The starting design is an 89-residue helical minibinder that lays its first two helices against its target, a dinitrogenase iron-molybdenum cofactor biosynthesis protein from Eubacteriales.

Target sequence: MTYRVALASSDGIVVNRHFGKSEKFQIYEVNDEHEAKFIEERENTPSCQEFEHSEEALLKTIKVIKDCRVVFVSRIGAGAYDELRRHGIEAFEMVREVNEIIEKLKKTNIKYLS

Starting binder: QREFDERQLERLFANADRNRGNPEARFLYFMFIYDILREAFERGEATEELRRLFRRLIREMRRFLRREKDHEEVRELLKEAEEFYRRYQ

This is the structural model for those sequences.
Amino acid sequence: MTYRVALASSDGIVVNRHFGKSEKFQIYEVNDEHEAKFIEERENTPSCQEFEHSEEALLKTIKVIKDCRVVFVSRIGAGAYDELRRHGIEAFEMVREVNEIIEKLKKTNIKYLS
Amino acid sequence: QREFDERQLERLFANADRNRGNPEARFLYFMFIYDILREAFERGEATEELRRLFRRLIREMRRFLRREKDHEEVRELLKEAEEFYRRYQ
């Protein structure tokens, strides 16, 4: 079994973007054998930009990562958090290196929601 | 740097609380809380507030294990955190 992880990073090294301001998501795939691999970088038009601050812009961002079970961001508002959960995506607020997050995630079964 | 650590720790604790129905999410937050506290102590930055937060982490992991008593990874993390904290007293 595998699941996908999205990480909001401007440089691919550190999770450093608020969910609503994320222009790029790093996508990783994690499997049952404690292995992880980088899949791709996905572009996104941030939901908090002037023309993209609506509910429509939020749903567009969620669509970019709809295949992921979890997303890591530096910050996320309660409304966006709740909407992600409605789409089966768990959001984590964590300002750490992408590699550190991936290595610890491999120790968990985070793909399961409560 | 100290203020940044304290702010991040408070958010991580709040997020761990928000995930009390998801043991694996709580475990992930405990690991990062411990890493940040350990790093700060190793830098010689063991302020009274960071010591309070370290004791909070230990209490929260003990509380977690009362419900998730067979969660070996948190049990090992707790033992490591307790031993580390003891050395820095």

The binder's first helix runs past target Arg75, Tyr81, Glu93 and Val95. Its second sets Leu28, Tyr29 and Phe32 on a hydrophobic patch around target Phe92 and Met94, while its Asp35 and Glu39 pair with target Lys104 and Arg96. All structures and changes in binding described here are computed predictions, with no measurement to confirm them. Each design makes swaps in the best binder so far, called the incumbent.

## Positions 31 and 32

What do Met31 to Leu and Phe32 to Ile do in the second helix? The modelled interaction gets weaker. Leu31 keeps target Lys107 but loses Lys104, and Ile32 touches target Phe92 and Met94 without the ring's reach to Arg96, Glu100, Ile101 and Lys104. These branched side chains probably cover too little surface.

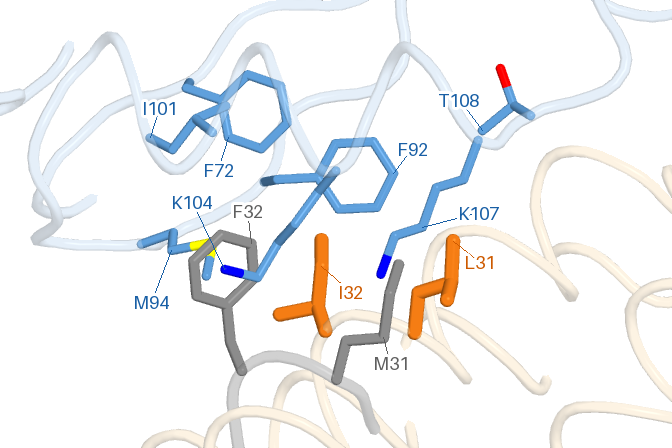
Met31 to Leu and Phe32 to Ile near target Phe92, Met94 and Lys104, with old side chains gray, new ones orange and target residues blue. In every panel, a dashed line is a polar contact in that particular model; some don't hold up in repeat predictions, and the text doesn't count them.

## Positions 32 and 35

What if Phe32 to Ile comes with Asp35 to Ser? The modelled interaction becomes much weaker, and no reliable placement emerges. Serine cannot replace the salt bridge to target Lys104, and removing the neighboring ring may compound that loss.

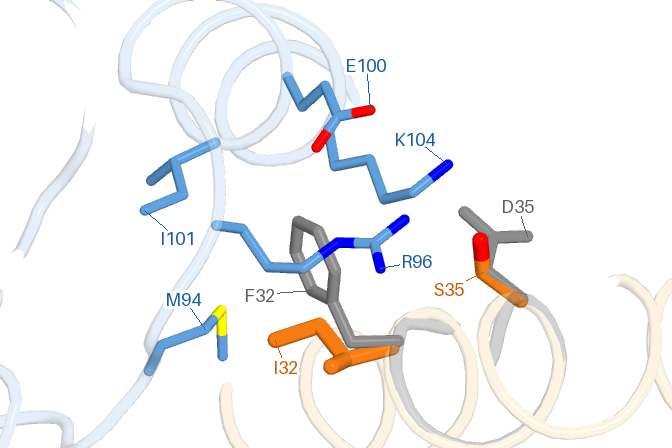
Phe32 to Ile and Asp35 to Ser, overlaid on the earlier pose beside target Met94, Arg96 and Lys104.

## Positions 15, 18 and 27

How do Asn15 to Val, Arg18 to Gln and Phe27 to Met fare? They greatly weaken the modelled interaction, leaving the binder's position uncertain. The original residues meet target Glu93, Tyr81 and Thr108, respectively. Valine cannot make asparagine's side-chain hydrogen bond, though any of the three swaps could be responsible.

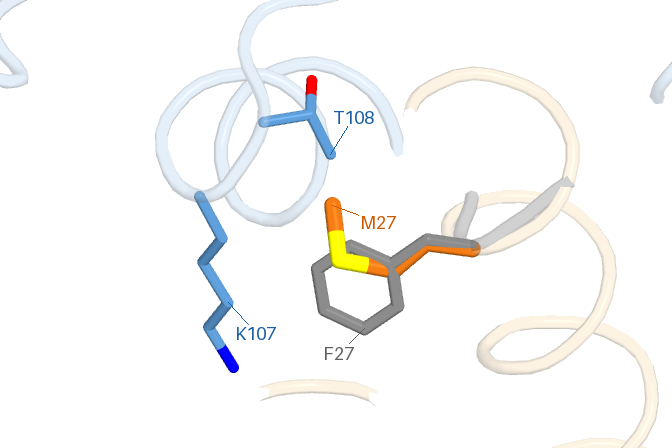
Phe27 to Met, overlaid on the earlier pose near target Lys107 and Thr108.

## Positions 15 and 31

What comes of Asn15 to Gln with Met31 to Asp? A much weaker modelled interaction results. Gln15 hydrogen-bonds to the backbone of target Ala91 and Glu93, and Asp31 forms a salt bridge with target Lys104 while leaving Lys107. Binder Gln8 and Glu24 lose their bonds to the target backbone, which may outweigh those gains.

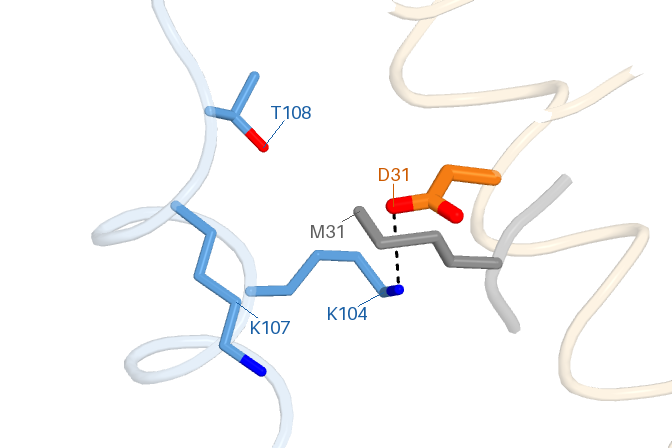
Met31 to Asp beside target Lys104, Lys107 and Thr108.

## Positions 8 and 22

What about Gln8 to Glu and Asn22 to Met? The modelled interaction gets stronger, and this design replaces the start as incumbent. Glu8 keeps the hydrogen bond to target Val95's backbone and lies against Met94 and Val95. In the binder's loop, Met22 trades target Ser114 for Glu90 and Leu113, where a flexible nonpolar chain plausibly fits better. Binder Arg18 also gains a salt bridge to target Glu93.

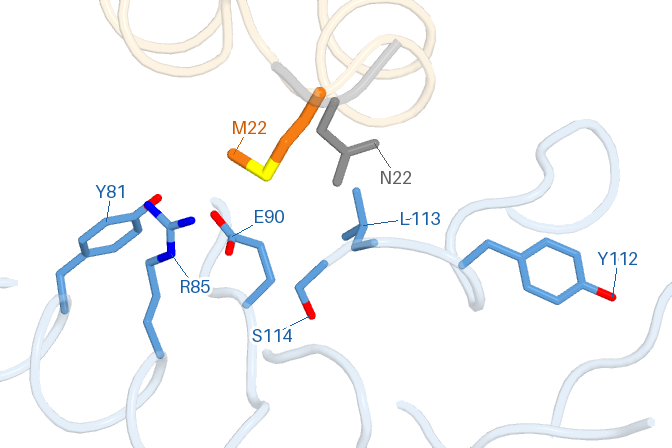
Asn22 to Met among target Glu90, Leu113 and Ser114.

## Positions 11 and 25

Do Arg11 to Leu and Ala25 to Leu change anything? The modelled interaction stays about level, so the incumbent remains. Leu11 removes a positive charge near target Arg75, and Leu25 reaches target Glu90 as well as Phe92. However, binder Phe4 and Glu8 let go of target Val95, perhaps cancelling the benefit.

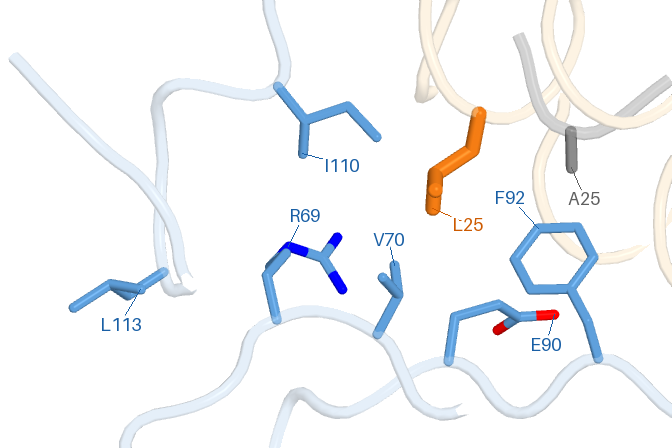
Ala25 to Leu near target Glu90 and Phe92.

## Positions 39 and 73

What follows from Glu39 to Gln and Glu73 to Ala? The modelled interaction is essentially unchanged, and neither swap is kept. Gln39 gives up a salt bridge to target Arg96 but also escapes the like charge of target Glu100, possibly an even trade. Glu73, in the binder's fourth helix, only grazes target Lys107, so alanine forfeits little.

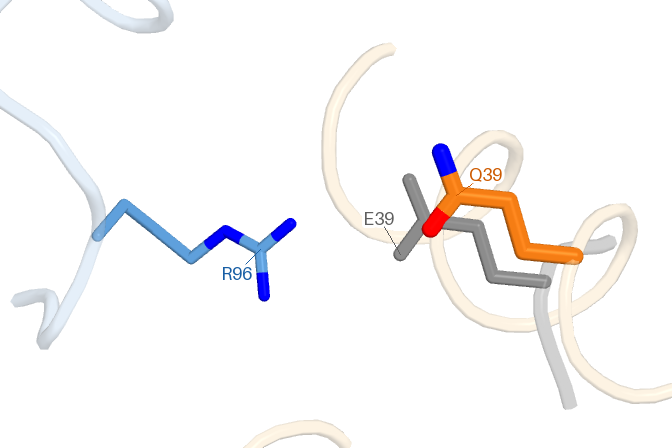
Glu39 to Gln beside target Arg96.

## Positions 8 and 24

How does the binder take Glu8 to Ser and Glu24 to Lys? Its modelled interaction gets far weaker, and it shifts on the target. Ser8 loses target Met94 and Val95. Lys24 rests on target Tyr112, abandoning glutamate's hydrogen bond to the Asn109 backbone. Lysine's side chain cannot accept such a bond, so an anchor may be gone.

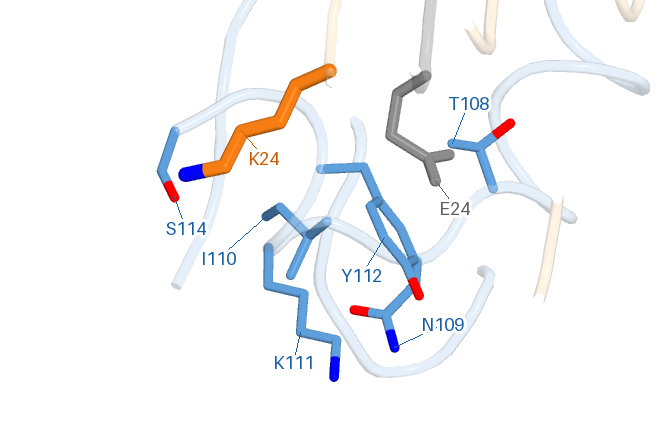
Glu24 to Lys near target Asn109, Ile110 and Tyr112.

## Positions 11 and 19

What happens with Arg11 to His and Asn19 to Phe? The pair strengthens the modelled interaction and joins the incumbent. His11 hydrogen-bonds to target Arg75, replacing a close approach of two positive charges. Where Asn19 only brushes the target, Phe19 lies against its Glu90 and Phe92. Reduced repulsion and extra buried surface could both contribute.

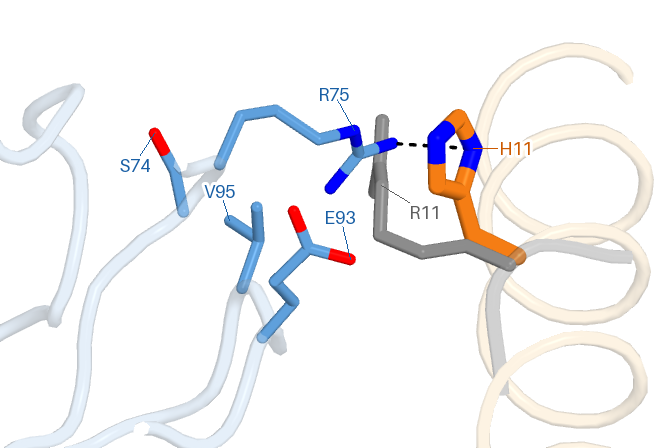
Arg11 to His beside target Arg75 and Glu93.

## Positions 15 and 19

Where do Asn15 to Lys and Phe19 to Val lead? To a weaker modelled interaction. Lys15 turns a hydrogen bond with target Glu93 into a salt bridge, but Val19 loses target Phe92 and scarcely reaches Glu90. The new charge pair apparently cannot make up for the missing ring.

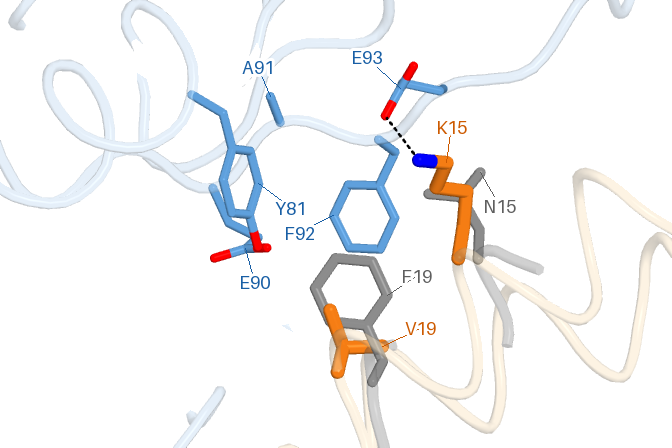
Asn15 to Lys and Phe19 to Val along target Glu90, Phe92 and Glu93.

## Positions 24 and 29

What is the effect of Glu24 to Gly and Tyr29 to Met? The modelled interaction weakens sharply. Met29 still covers target Phe92 and Met94 but lacks the hydroxyl that bonds to the Glu93 backbone. Gly24 exchanges target Asn109 for a backbone hydrogen bond with Tyr112, and glycine may also loosen the binder's second helix.

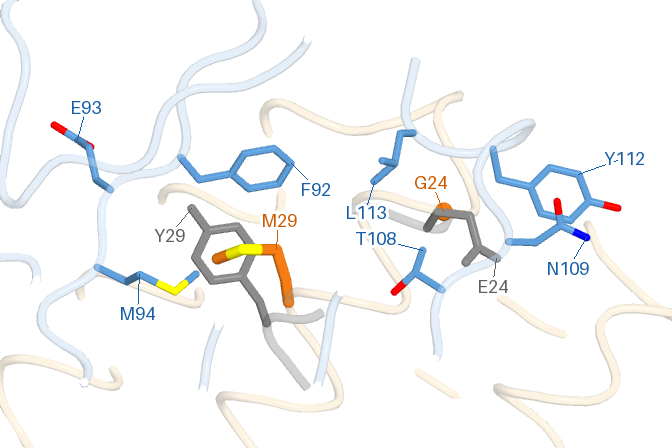
Glu24 to Gly and Tyr29 to Met with target Phe92, Glu93, Asn109 and Tyr112.

## Positions 8 and 24 again

And Glu8 to Phe with Glu24 to Ala? The modelled interaction is far weaker, with a shifted pose. Phe8 meets target Arg96 and Ala24 meets target Tyr112 and Leu113, but neither side chain can reproduce the hydrogen bonds to target Val95 and Asn109. Binder Phe19 also slips off target Glu90 and Phe92, probably adding to the cost.

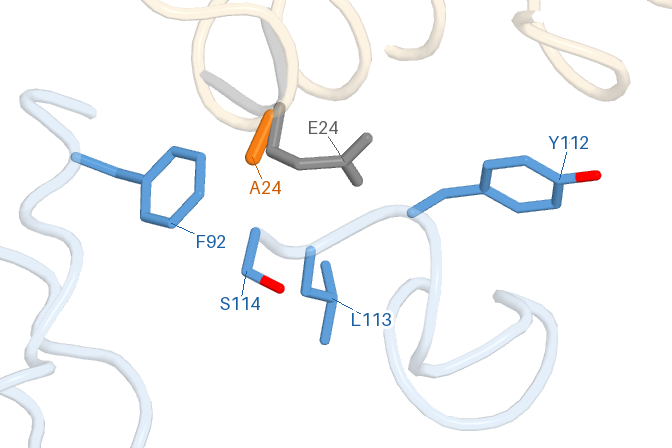
Glu24 to Ala near target Tyr112 and Leu113, with the old binder overlaid on the new pose.

## Positions 15, 29 and 32

How do Asn15 to Tyr, Tyr29 to His and Phe32 to Tyr play out? The modelled interaction grows stronger, making this design the incumbent. Tyr15 spreads over target Ile76, Phe92 and Glu93 and bonds to the Ala91 backbone. Tyr32 keeps target Met94 and Arg96 and bonds to the Val95 backbone, a partner that binder Glu8 gives up. His29 makes no lasting contact. The tyrosines plausibly help by combining packing with hydrogen bonding, though no swap is tested alone.

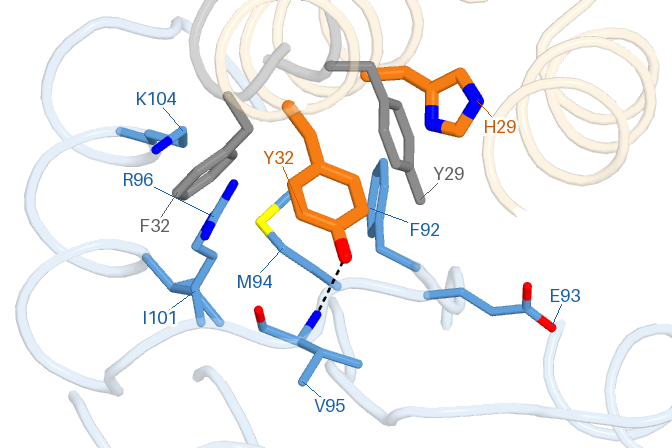
Tyr29 to His and Phe32 to Tyr near target Phe92, Met94, Val95 and Arg96.

## Positions 18 and 24

What do Arg18 to Met and Glu24 to Arg bring? The modelled interaction gets much weaker, and the binder sits differently. Met18 leaves target Tyr81 and Arg85 for the patch around Phe72 and Met94, while Arg24 leaves target Asn109 to pair with Glu93. Such distant new partners suggest that the original residues help set the binder's alignment.

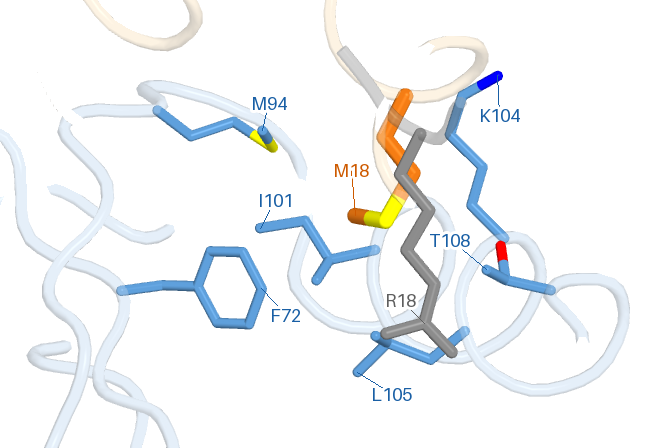
Arg18 to Met by target Phe72, Met94 and Leu105, with the old binder overlaid on the new pose.

## Positions 15 and 19 again

What if the swaps are Tyr15 to Gln and Phe19 to Glu? They leave the modelled interaction far weaker. Gln15 hydrogen-bonds to target Glu93 but loses Ile76 and Phe92, and Glu19 puts a negative charge beside target Glu90. Binder Arg18 also leaves target Tyr81 and Arg85. Lost aromatic packing and added repulsion are likely causes.

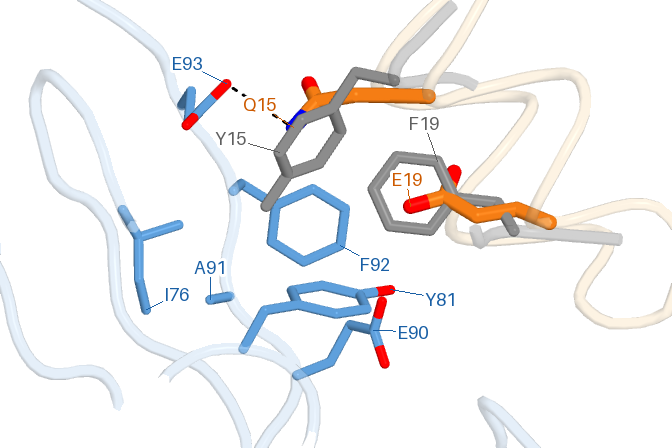
Tyr15 to Gln and Phe19 to Glu near target Ile76, Glu90, Phe92 and Glu93.

## Positions 8 and 15

How does a design with Glu8 to Phe and Tyr15 to Lys compare? Its modelled interaction is weaker. The incumbent's Glu8 now forms a salt bridge with target Arg75, which Phe8 can only lean against. Lys15 just skims target Glu93, apparently a poor substitute for tyrosine's broad contact.

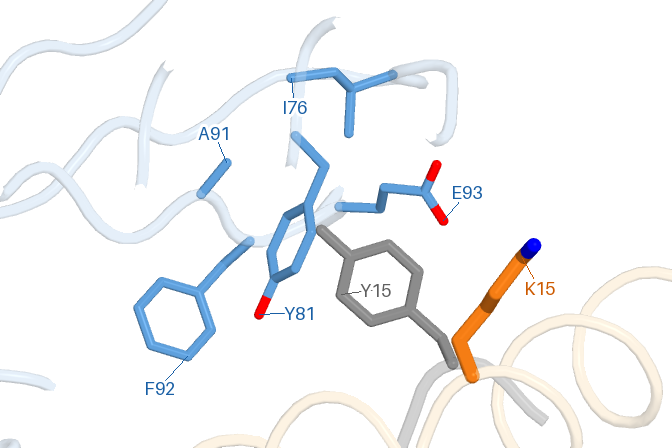
Tyr15 to Lys beside target Ile76, Phe92 and Glu93.

## Positions 8, 24 and 31

What results from Glu8 to Lys, Glu24 to His and Met31 to Gln? The modelled interaction weakens greatly, with no dependable pose to explain why. In the incumbent, these positions meet target Arg75, Asn109 and Lys104, respectively. Lys8 might repel that arginine, and His24 might fail to keep the backbone hydrogen bond.

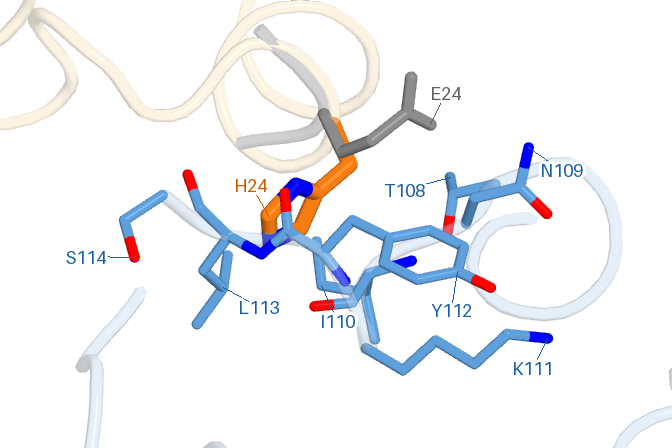
Glu24 to His, overlaid on the earlier pose near target Asn109 and Ile110.

## Positions 15 and 31

What does Tyr15 to Lys do alongside Met31 to Phe? The modelled interaction becomes far weaker, and the binder cannot be placed with confidence. The ring that covers target Ile76 and Phe92 is gone, and rigid phenylalanine may fit against target Lys104 less readily than methionine.

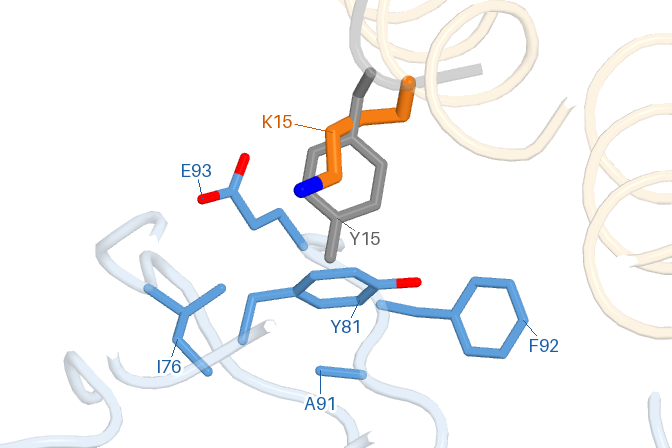
Tyr15 to Lys with target Ile76, Ala91, Phe92 and Glu93.

## What the target wants

Which design comes out best? It is the one carrying Gln8 to Glu, Arg11 to His, Asn15 to Tyr, Asn19 to Phe, Asn22 to Met, Tyr29 to His and Phe32 to Tyr. Its interface is confidently predicted, and its modelled interaction is much stronger than the starting design's.

Final binder: QREFDERELEHLFAYADRFRGMPEARFLHFMYIYDILREAFERGEATEELRRLFRRLIREMRRFLRREKDHEEVRELLKEAEEFYRRYQ

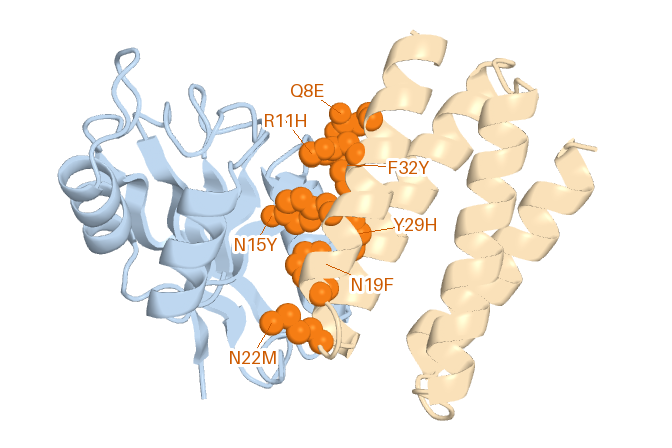
The whole final complex, with the target pale blue, the binder pale orange and side chains that differ from the start as orange spheres.

The predictions favor large side chains covering the target strand from Glu90 to Met94. Binder Phe19 and Met22 supply nonpolar packing, while Tyr15 and Tyr32 add hydrogen bonds to the target backbone. Binder Leu28, never varied, sits on target Phe72, Phe92 and Met94.

Around that core, they favor complementary polar groups: binder Glu8 and His11 near target Arg75, and binder Asp35 against target Lys104. The salt bridge from binder Glu39 appears dispensable. Glu24 at target Asn109 and Met31 along target Lys104 look worth keeping, since every design replacing either has a weaker modelled interaction, although other swaps always accompany the change.

The predictions disfavor trading the rings at binder positions 15, 19 and 32 for smaller or charged side chains, placing an acid beside target Glu90, and removing or reversing the charge at binder position 24.